# A minibinder against a Dyadobacter HigB toxin

The binder covers a surface where β-strands bearing aromatic and aliphatic side chains meet lysine-rich helices and polar loops. This surface belongs to a HigB family toxin from a type II toxin-antitoxin system of Dyadobacter.

Target sequence: MNVEGKDILFRFLKKNRGDSRLVDAATQLIKDLEEAEVKSLDHLYKLRNGVDKVHNDGFYFFDVNLHRALILVRFFADRAIIVWFGSHKQYMSTFKNNKNSIENGSEKTGISTKRI

Starting sequence of the 94-residue binder: MKRRLKRLIRRYIRLIRRIERLGPRASSAAKILRRVARFQLQVALFFFKDDEELAEYEEEEEYNDEEYAEMYDEEDLVEMLEEGLDIFEELLNQ

A model of the two together, with the target as the first chain:
């Protein structure tokens, strides 16, 4: 696939190059996606362990050695777009806390726009 | 570099406001992108904590972004935000 947004990941890895397991796992993720002809979710699950679908909008979380990558996958466009990368702690606080749960569908952070 | 980053911060604020104005009608993708954009915005605002113009955009968030912000220099952040805006604008315009 054509992998976009790699700079988000590589800049994170630059600051963490002492964590060889993270660097190796993240490098392997990019290699797996670039070398593969992934045409369906079933192909994606066979390609990688630790893939979690996020709604039907083409977003997936990928496990990367105690970290998570949020990737938009467009199977018919042959694109994988990295939009976010962070530690498991950052993943939990950003996407899984009670205020920010994706499953709720509603968003509490409307208060942040009061200052606009 | 700081001027360019500040311009990107303002673009992120407008993007987030655009999604928020959709309210409950926002798609699941738009809601995900809003969360990502808000996270990236707070990381970028860490570099401007002494700036009076931008102080009002700091949010009350439970997670600690200081550790994340320390991983990036300003150039890394500019490139990350530019790439994110291109993606977010494409997805919201569908």
């Amino acid at each position: 696939m054509n992998v976009e947004g790699k700079d988000i990941l590589f800049r994170f890895l630059k600051k963490n190059r002492g964590d060889s397991r993270l660097v190796d796992a993240a490098t392997q993720l990019i290699k797996d996606l670039e070398e593969a002809e992934v045409k369906s979710l079933d192909h994606l699950y066979k390609l990688r362990n630790g893939v979690d679908k996020v709604h039907n909008d083409g977003f997936y979380f990928f496990d990367v050695n105690l970290h998570r990558a949020l990737i938009l996958v467009r199977f018919f466009a042959d694109r994988a777009i990295i939009v976010w990368f962070g530690s498991h702690k950052q993943y939990m606080s950003t996407f899984k806390n009670n205020k920010n749960s994706i499953e709720n569908g509603s968003e509490k952070t409307g208060i942040s726009t009061k200052r606009i | 570099m700081k001027r360019r980053l500040k311009r990107l911060i303002r673009r992120y604020i407008r993007l987030i406001r655009r999604i928020e104005r959709l309210g409950p009608r926002a798609s699941s993708a738009a809601k995900i992108l809003r969360r990502v954009a808000r996270f990236q915005l707070q990381v970028a605002l860490f570099f401007f904590k002494d700036d009076e113009e931008l102080a009002e955009y700091e949010e009350e968030e439970e997670y600690n972004d200081e550790e994340y912000a320390e991983m990036y220099d300003e150039e890394d952040l500019v490139e990350m935000l530019e790439e994110g805006l291109d993606i977010f604008e494409e997805l919201l315009n569908q």

Every structure and binding outcome here is computed, with nothing measured. Each design is made from the template, the best binder so far, and compared with it. Mutations always refer to the binder.

## Helix 2 and the charged contacts of helix 5

Against the template, S28P, L33F and F39Y together compute as negative for binding. These helix 2 positions originally meet target H55, F59 and the W84/T94 pair, respectively, but the variant cannot be placed reliably. Proline may strain the helix, or the larger side chains may crowd the interface.

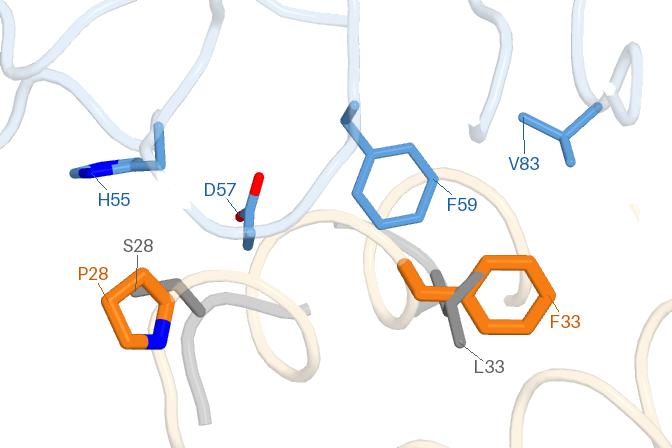
S28P and L33F near target H55, D57 and F59, with old side chains gray, new ones orange and target residues blue. Here and below, any dashes link polar atoms that lie close in one sampled model; a bond that most other predictions lack is treated as absent in the text.

Introduced into the template, R17H, Y57F and E79G produce no net change in predicted binding. The first two make no lasting contact. Glycine in helix 5 gives up the salt bridge to target R11, which thus appears dispensable in this template.

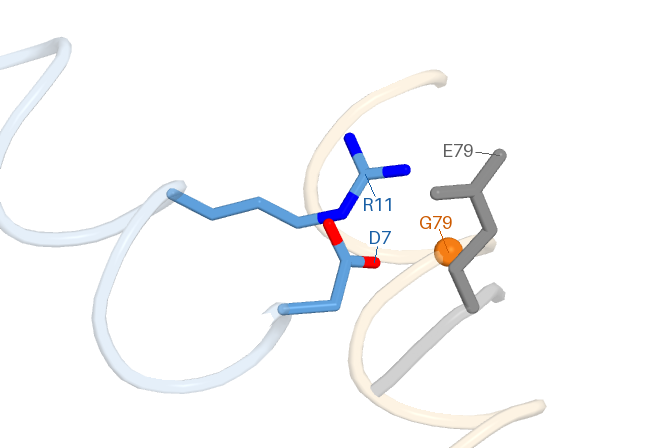
E79G beside target D7 and R11.

Predicted affinity following E20R and Q40H is essentially unchanged. Position 20 stays off the interface, while position 40 in helix 2 only grazes the target, exchanging I8 for W84 alongside V83.

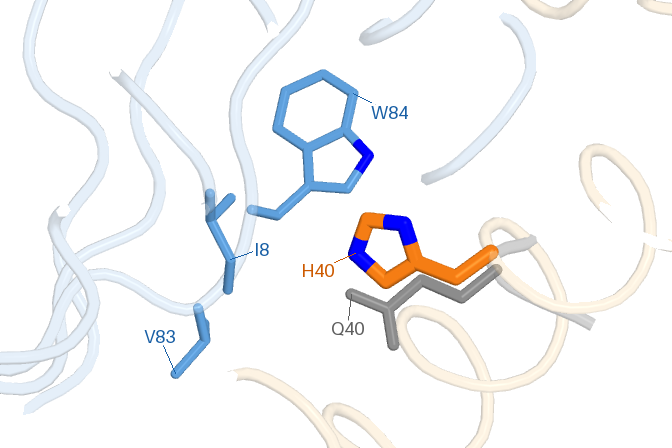
Q40H near target I8, V83 and W84.

For Y63F with D76E, the computed call is no difference. Loop position 63 loses a faint contact with target T94. The longer glutamate in helix 5 gains a salt bridge to target K15, but binder E62 loses its bridge to target K99.

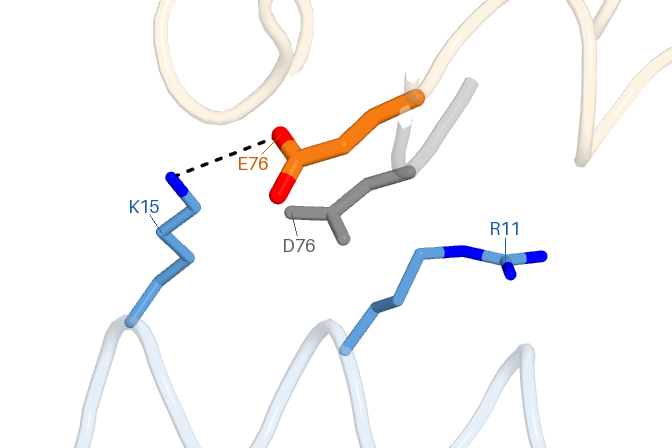
D76E with target R11 and K15.

The R34L/D76N variant's modelled grip is no tighter or looser than before. Position 34 has no steady partner, and N76 rests against target R11 as the binder shifts. The original aspartate only brushes the target, which may explain why its charge is expendable here.

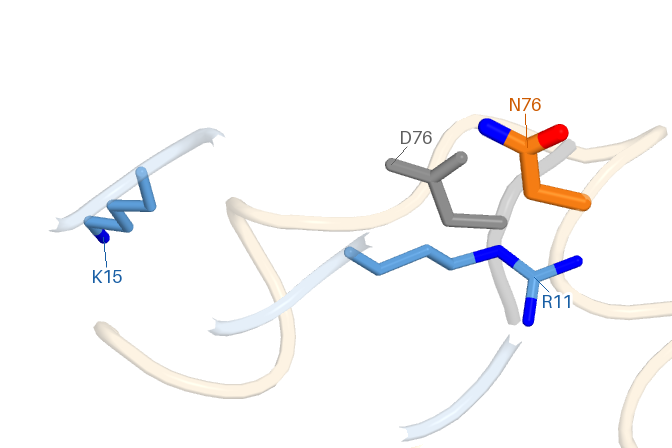
D76N with target R11 and K15.

## The charged rim and the aromatic patch

R17Y, E56K and E90R compute as flat for binding. Only position 90, in helix 5, engages the target, trading a salt bridge with target R79 for one with target E4 while staying near R79. With both charges nearby, either sign apparently meets attraction and repulsion.

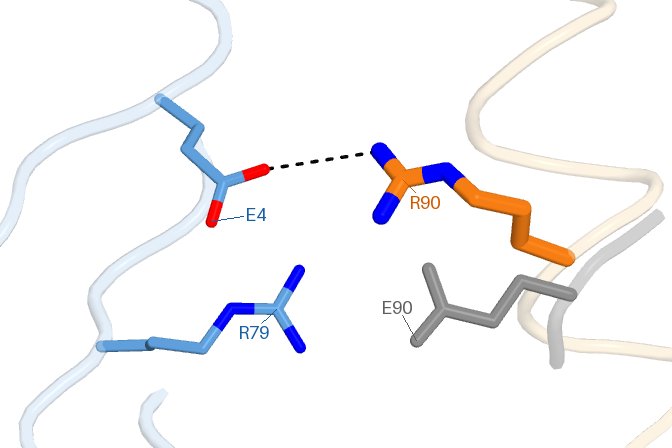
E90R near target E4 and R79.

L33Y and E61A bring no net change in predicted binding. The tyrosine keeps target F59 and adds target V83, but the binder shifts and its L91 leaves target L72. Loop position 61 makes no contact. Position 33 can evidently accommodate a ring.

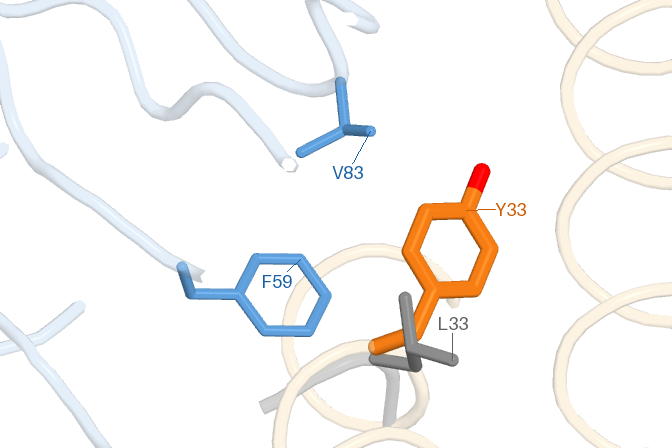
L33Y beside target F59 and V83.

Computed affinity following V36F, F39Y and I87E is far lower, and no dependable binding arrangement emerges. In the template, binder V36 sits against target W84 and F95, binder F39 against target W84 and T94, and binder I87 against target I81. Extra bulk or polarity plausibly disrupts these largely hydrophobic contacts. F39Y also appears in the first design, but is never tested alone.

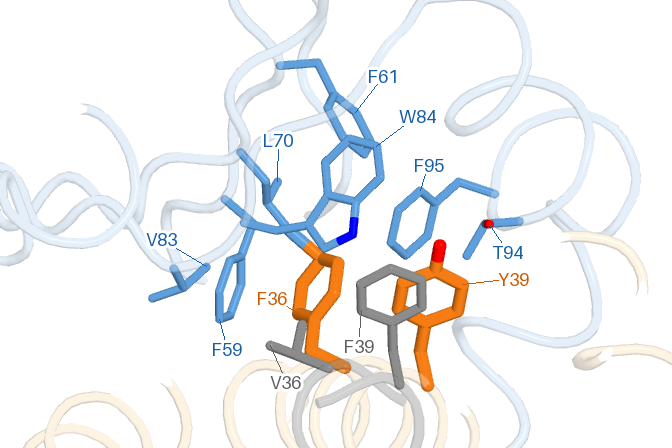
V36F and F39Y near target F59, W84, T94 and F95.

The predicted call on R35H with E62W is no difference. Histidine in helix 2 preserves arginine's packing against target F95, N100, S101 and I102, and of the backbone hydrogen bonds to N100 and S101 it keeps the former. Tryptophan in the loop abandons the bridge to target K99 and merely skims target S93.

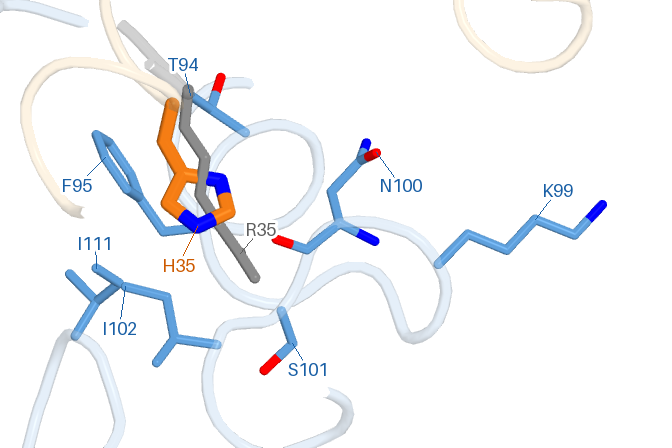
R35H among target F95, N100, S101 and I102.

## Helix 5 and the target's first helix

The E61D/E79D/G84A variant's predicted grip is far tighter, and it becomes the template. D61 makes no contact, D79 keeps the bridge to target R11, and A84 lightly meets target I8. Elsewhere, binder F88 settles against target V83 and binder E70 forms a backbone hydrogen bond with target K15. Alanine favors helices more than glycine does and may steady helix 5, though no mutation is isolated.

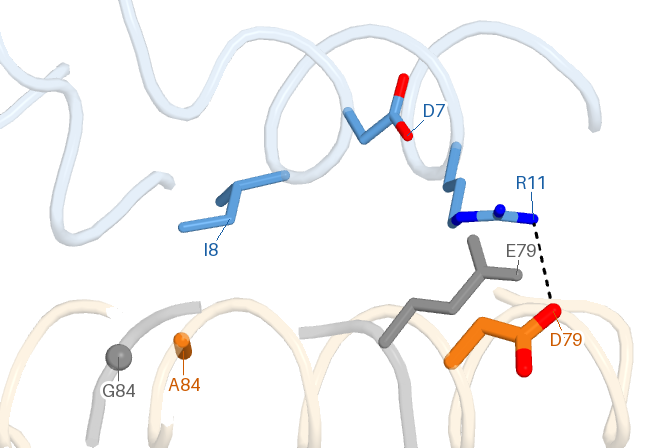
E79D and G84A beside target D7, I8 and R11.

Against this template, E20D, E59R and D76E compute as strongly negative for binding. Binder D76 now bridges target R11 and K14, whereas glutamate pairs with K14 and K15, and the hydrogen bond from binder E70 disappears. D20 gains a backbone hydrogen bond to target G110, and R59 touches nothing. D76E, tolerated earlier, may matter more once the aspartate is well seated.

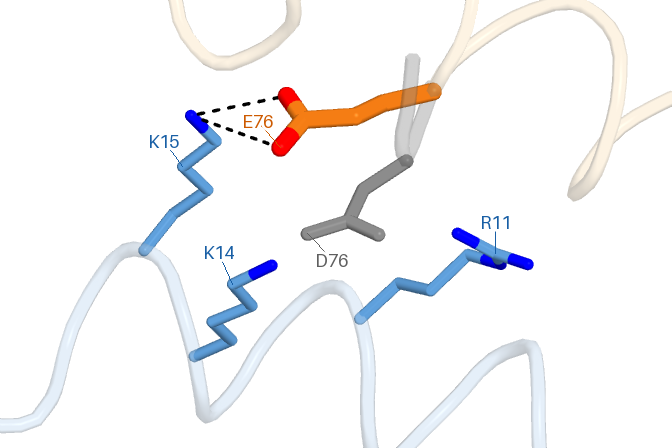
D76E with target R11, K14 and K15.

Introducing F39Q, D76E and E83N produces a large predicted loss in binding. E76 again forsakes target R11, and binder E70 again loses its bond. Q39 hydrogen-bonds to target W84, and N83 replaces a like-charge encounter with target D7 by a hydrogen bond. These polar gains may not repay the lost aromatic packing and rearranged salt bridges.

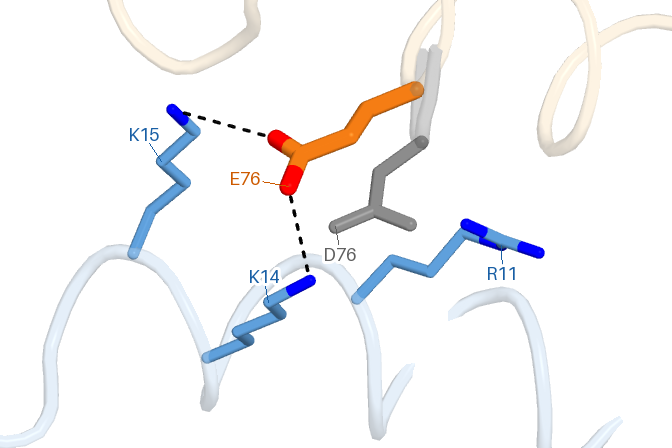
D76E near target R11, K14 and K15.

Modelled affinity following E58D and I87V is far lower. Loop position 58 has no partner. In helix 5, the shorter valine keeps light contact with target I81 and V83 but loses G5, I8 and I82. Poorer filling is possible, though such faint contacts hardly explain so large a drop.

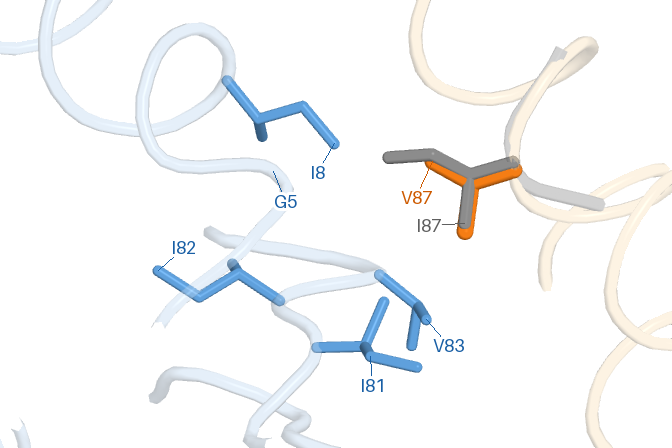
I87V near target G5, I8, I81, I82 and V83.

## Helix 2 and the loop before helix 4

For A29I with N64D, the computed call is better, and both mutations enter the template. Isoleucine in helix 2 covers target D57 as well as F59, while D64 in the loop settles against target K89. Fuller packing and complementary charge could both contribute, even though binder I32 leaves target V54 and binder L33 leaves target F59.

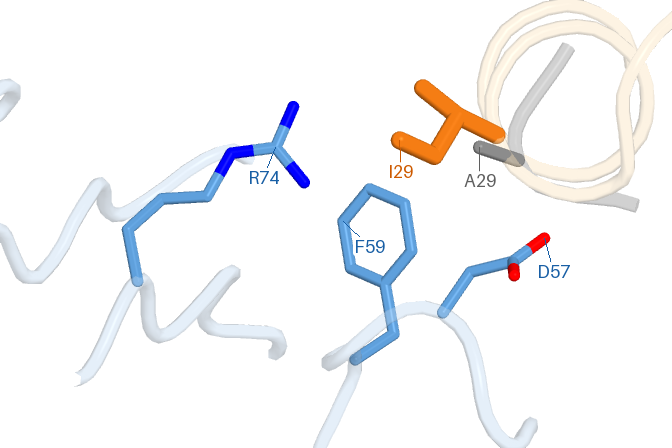
A29I near target D57, F59 and R74.

The V36D/D61E/Y63E variant's predicted grip is far looser, with no trustworthy placement on the target. Position 61 has no contact in the template, but Y63 lies against target T94 and N100, and V36 against target W84 and F95. Burying a carboxylate against those rings would be costly, making V36D a likely contributor.

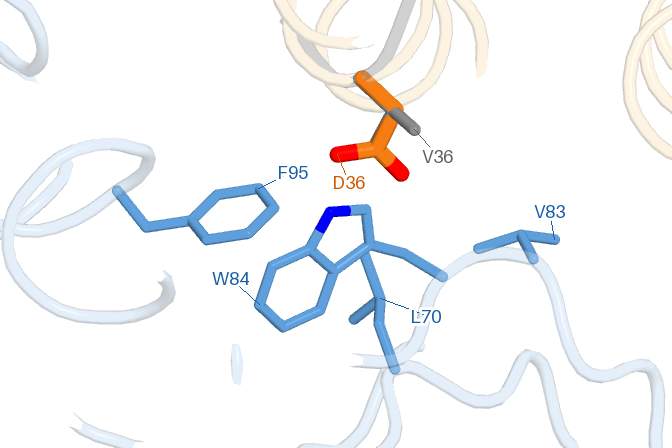
V36D laid onto the earlier design's pose, near target L70, V83, W84 and F95.

R35N, Y63A and D76I compute as strongly negative for binding. Asparagine loses the hydrogen bond to the backbone of target N100, and alanine withdraws from target T94 and N100. Isoleucine still touches target R11 and K14 but cannot form salt bridges. Any of these losses could contribute.

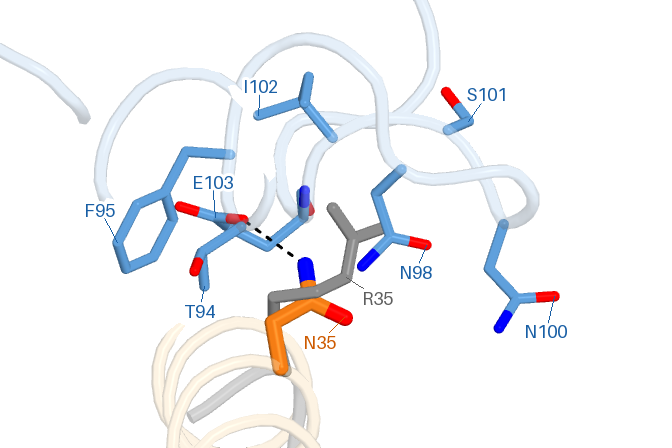
R35N near target T94, F95, N100, S101 and I102.

## Helices 4 and 5 and the loop around target N100

Introduced into the template, M71L, E83T and L91Y produce a large loss in predicted binding. L71 in helix 4 retains target F12, and T83 only grazes target D7 and I8. Y91 keeps target L72, adds I81 and hydrogen-bonds to R79. These contacts do not explain the loss, though binder E70 also loses its bond to target K15.

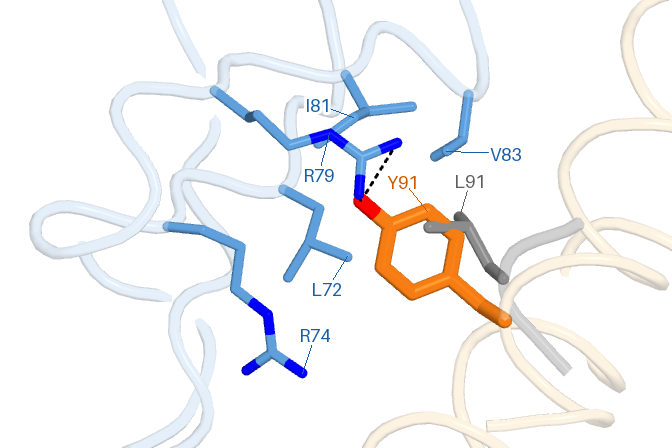
L91Y among target L72, R79 and I81.

Expected affinity following Y63N, M71L and D76W is far lower. N63 leaves target T94 and N100, tryptophan forfeits both salt bridges, and L71 touches target F12 and Q90. Binder Y68 also loses its hydrogen bond to the backbone of target F85. The damage appears spread over several contacts.

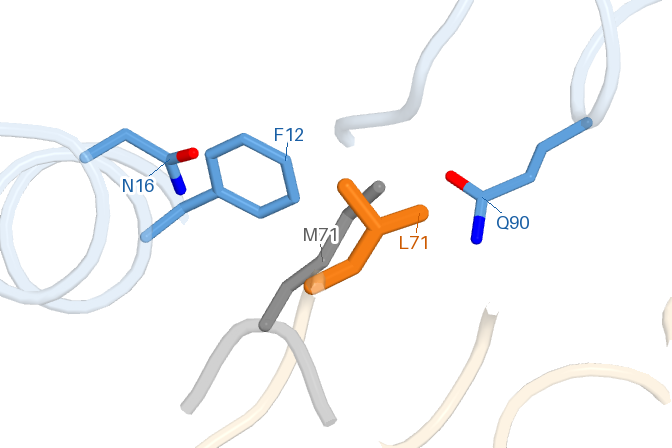
M71L near target F12, N16 and Q90.

The predicted call on R35K with D73T is far worse. Loop position 73 skims target K15 either way. Lysine keeps the charge but loses the bond to target N100 and most of the packing. Since histidine was tolerated and asparagine also accompanies a loss, reach and a flat hydrogen-bonding group may matter more than charge.

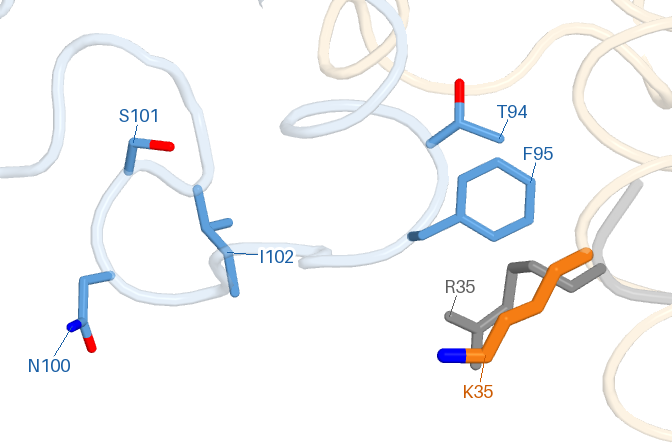
R35K near target T94, F95, N100, S101 and I102.

## The whole interface

The best design carries A29I, E61D, N64D, E79D and G84A. It is predicted to bind far better than the start, with a confidently modelled interface.

Final sequence: MKRRLKRLIRRYIRLIRRIERLGPRASSIAKILRRVARFQLQVALFFFKDDEELAEYEEEDEYDDEEYAEMYDEEDLVDMLEEALDIFEELLNQ

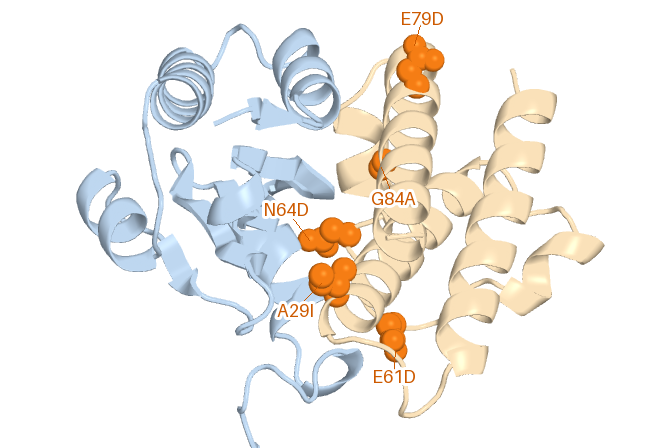
The final complex, with the target pale blue, the binder pale orange and side chains that differ from the start as orange spheres.

The predictions favor a hydrophobic center on the binder: I29 and I32 over target F59, and compact V36 with aromatic F39 against target W84. Helix 5 extends it with A84 at target I8, isoleucine at 87, F88 at target V83 and L91 at target L72.

Around that center, they favor a binder R35 that reaches the backbone of target N100, tyrosines at 63 and 68, and acids facing the target's basic residues: D64 and E67 at K89, D76 at R11 and K14, and D79 at R11.

The modelled losses argue against bulk or charge at binder position 36, polar groups at 39, shorter or charged side chains at 87, lysine or asparagine at 35, and replacing D76 once its salt bridges form. These preferences come from combined mutations, so each remains an inference.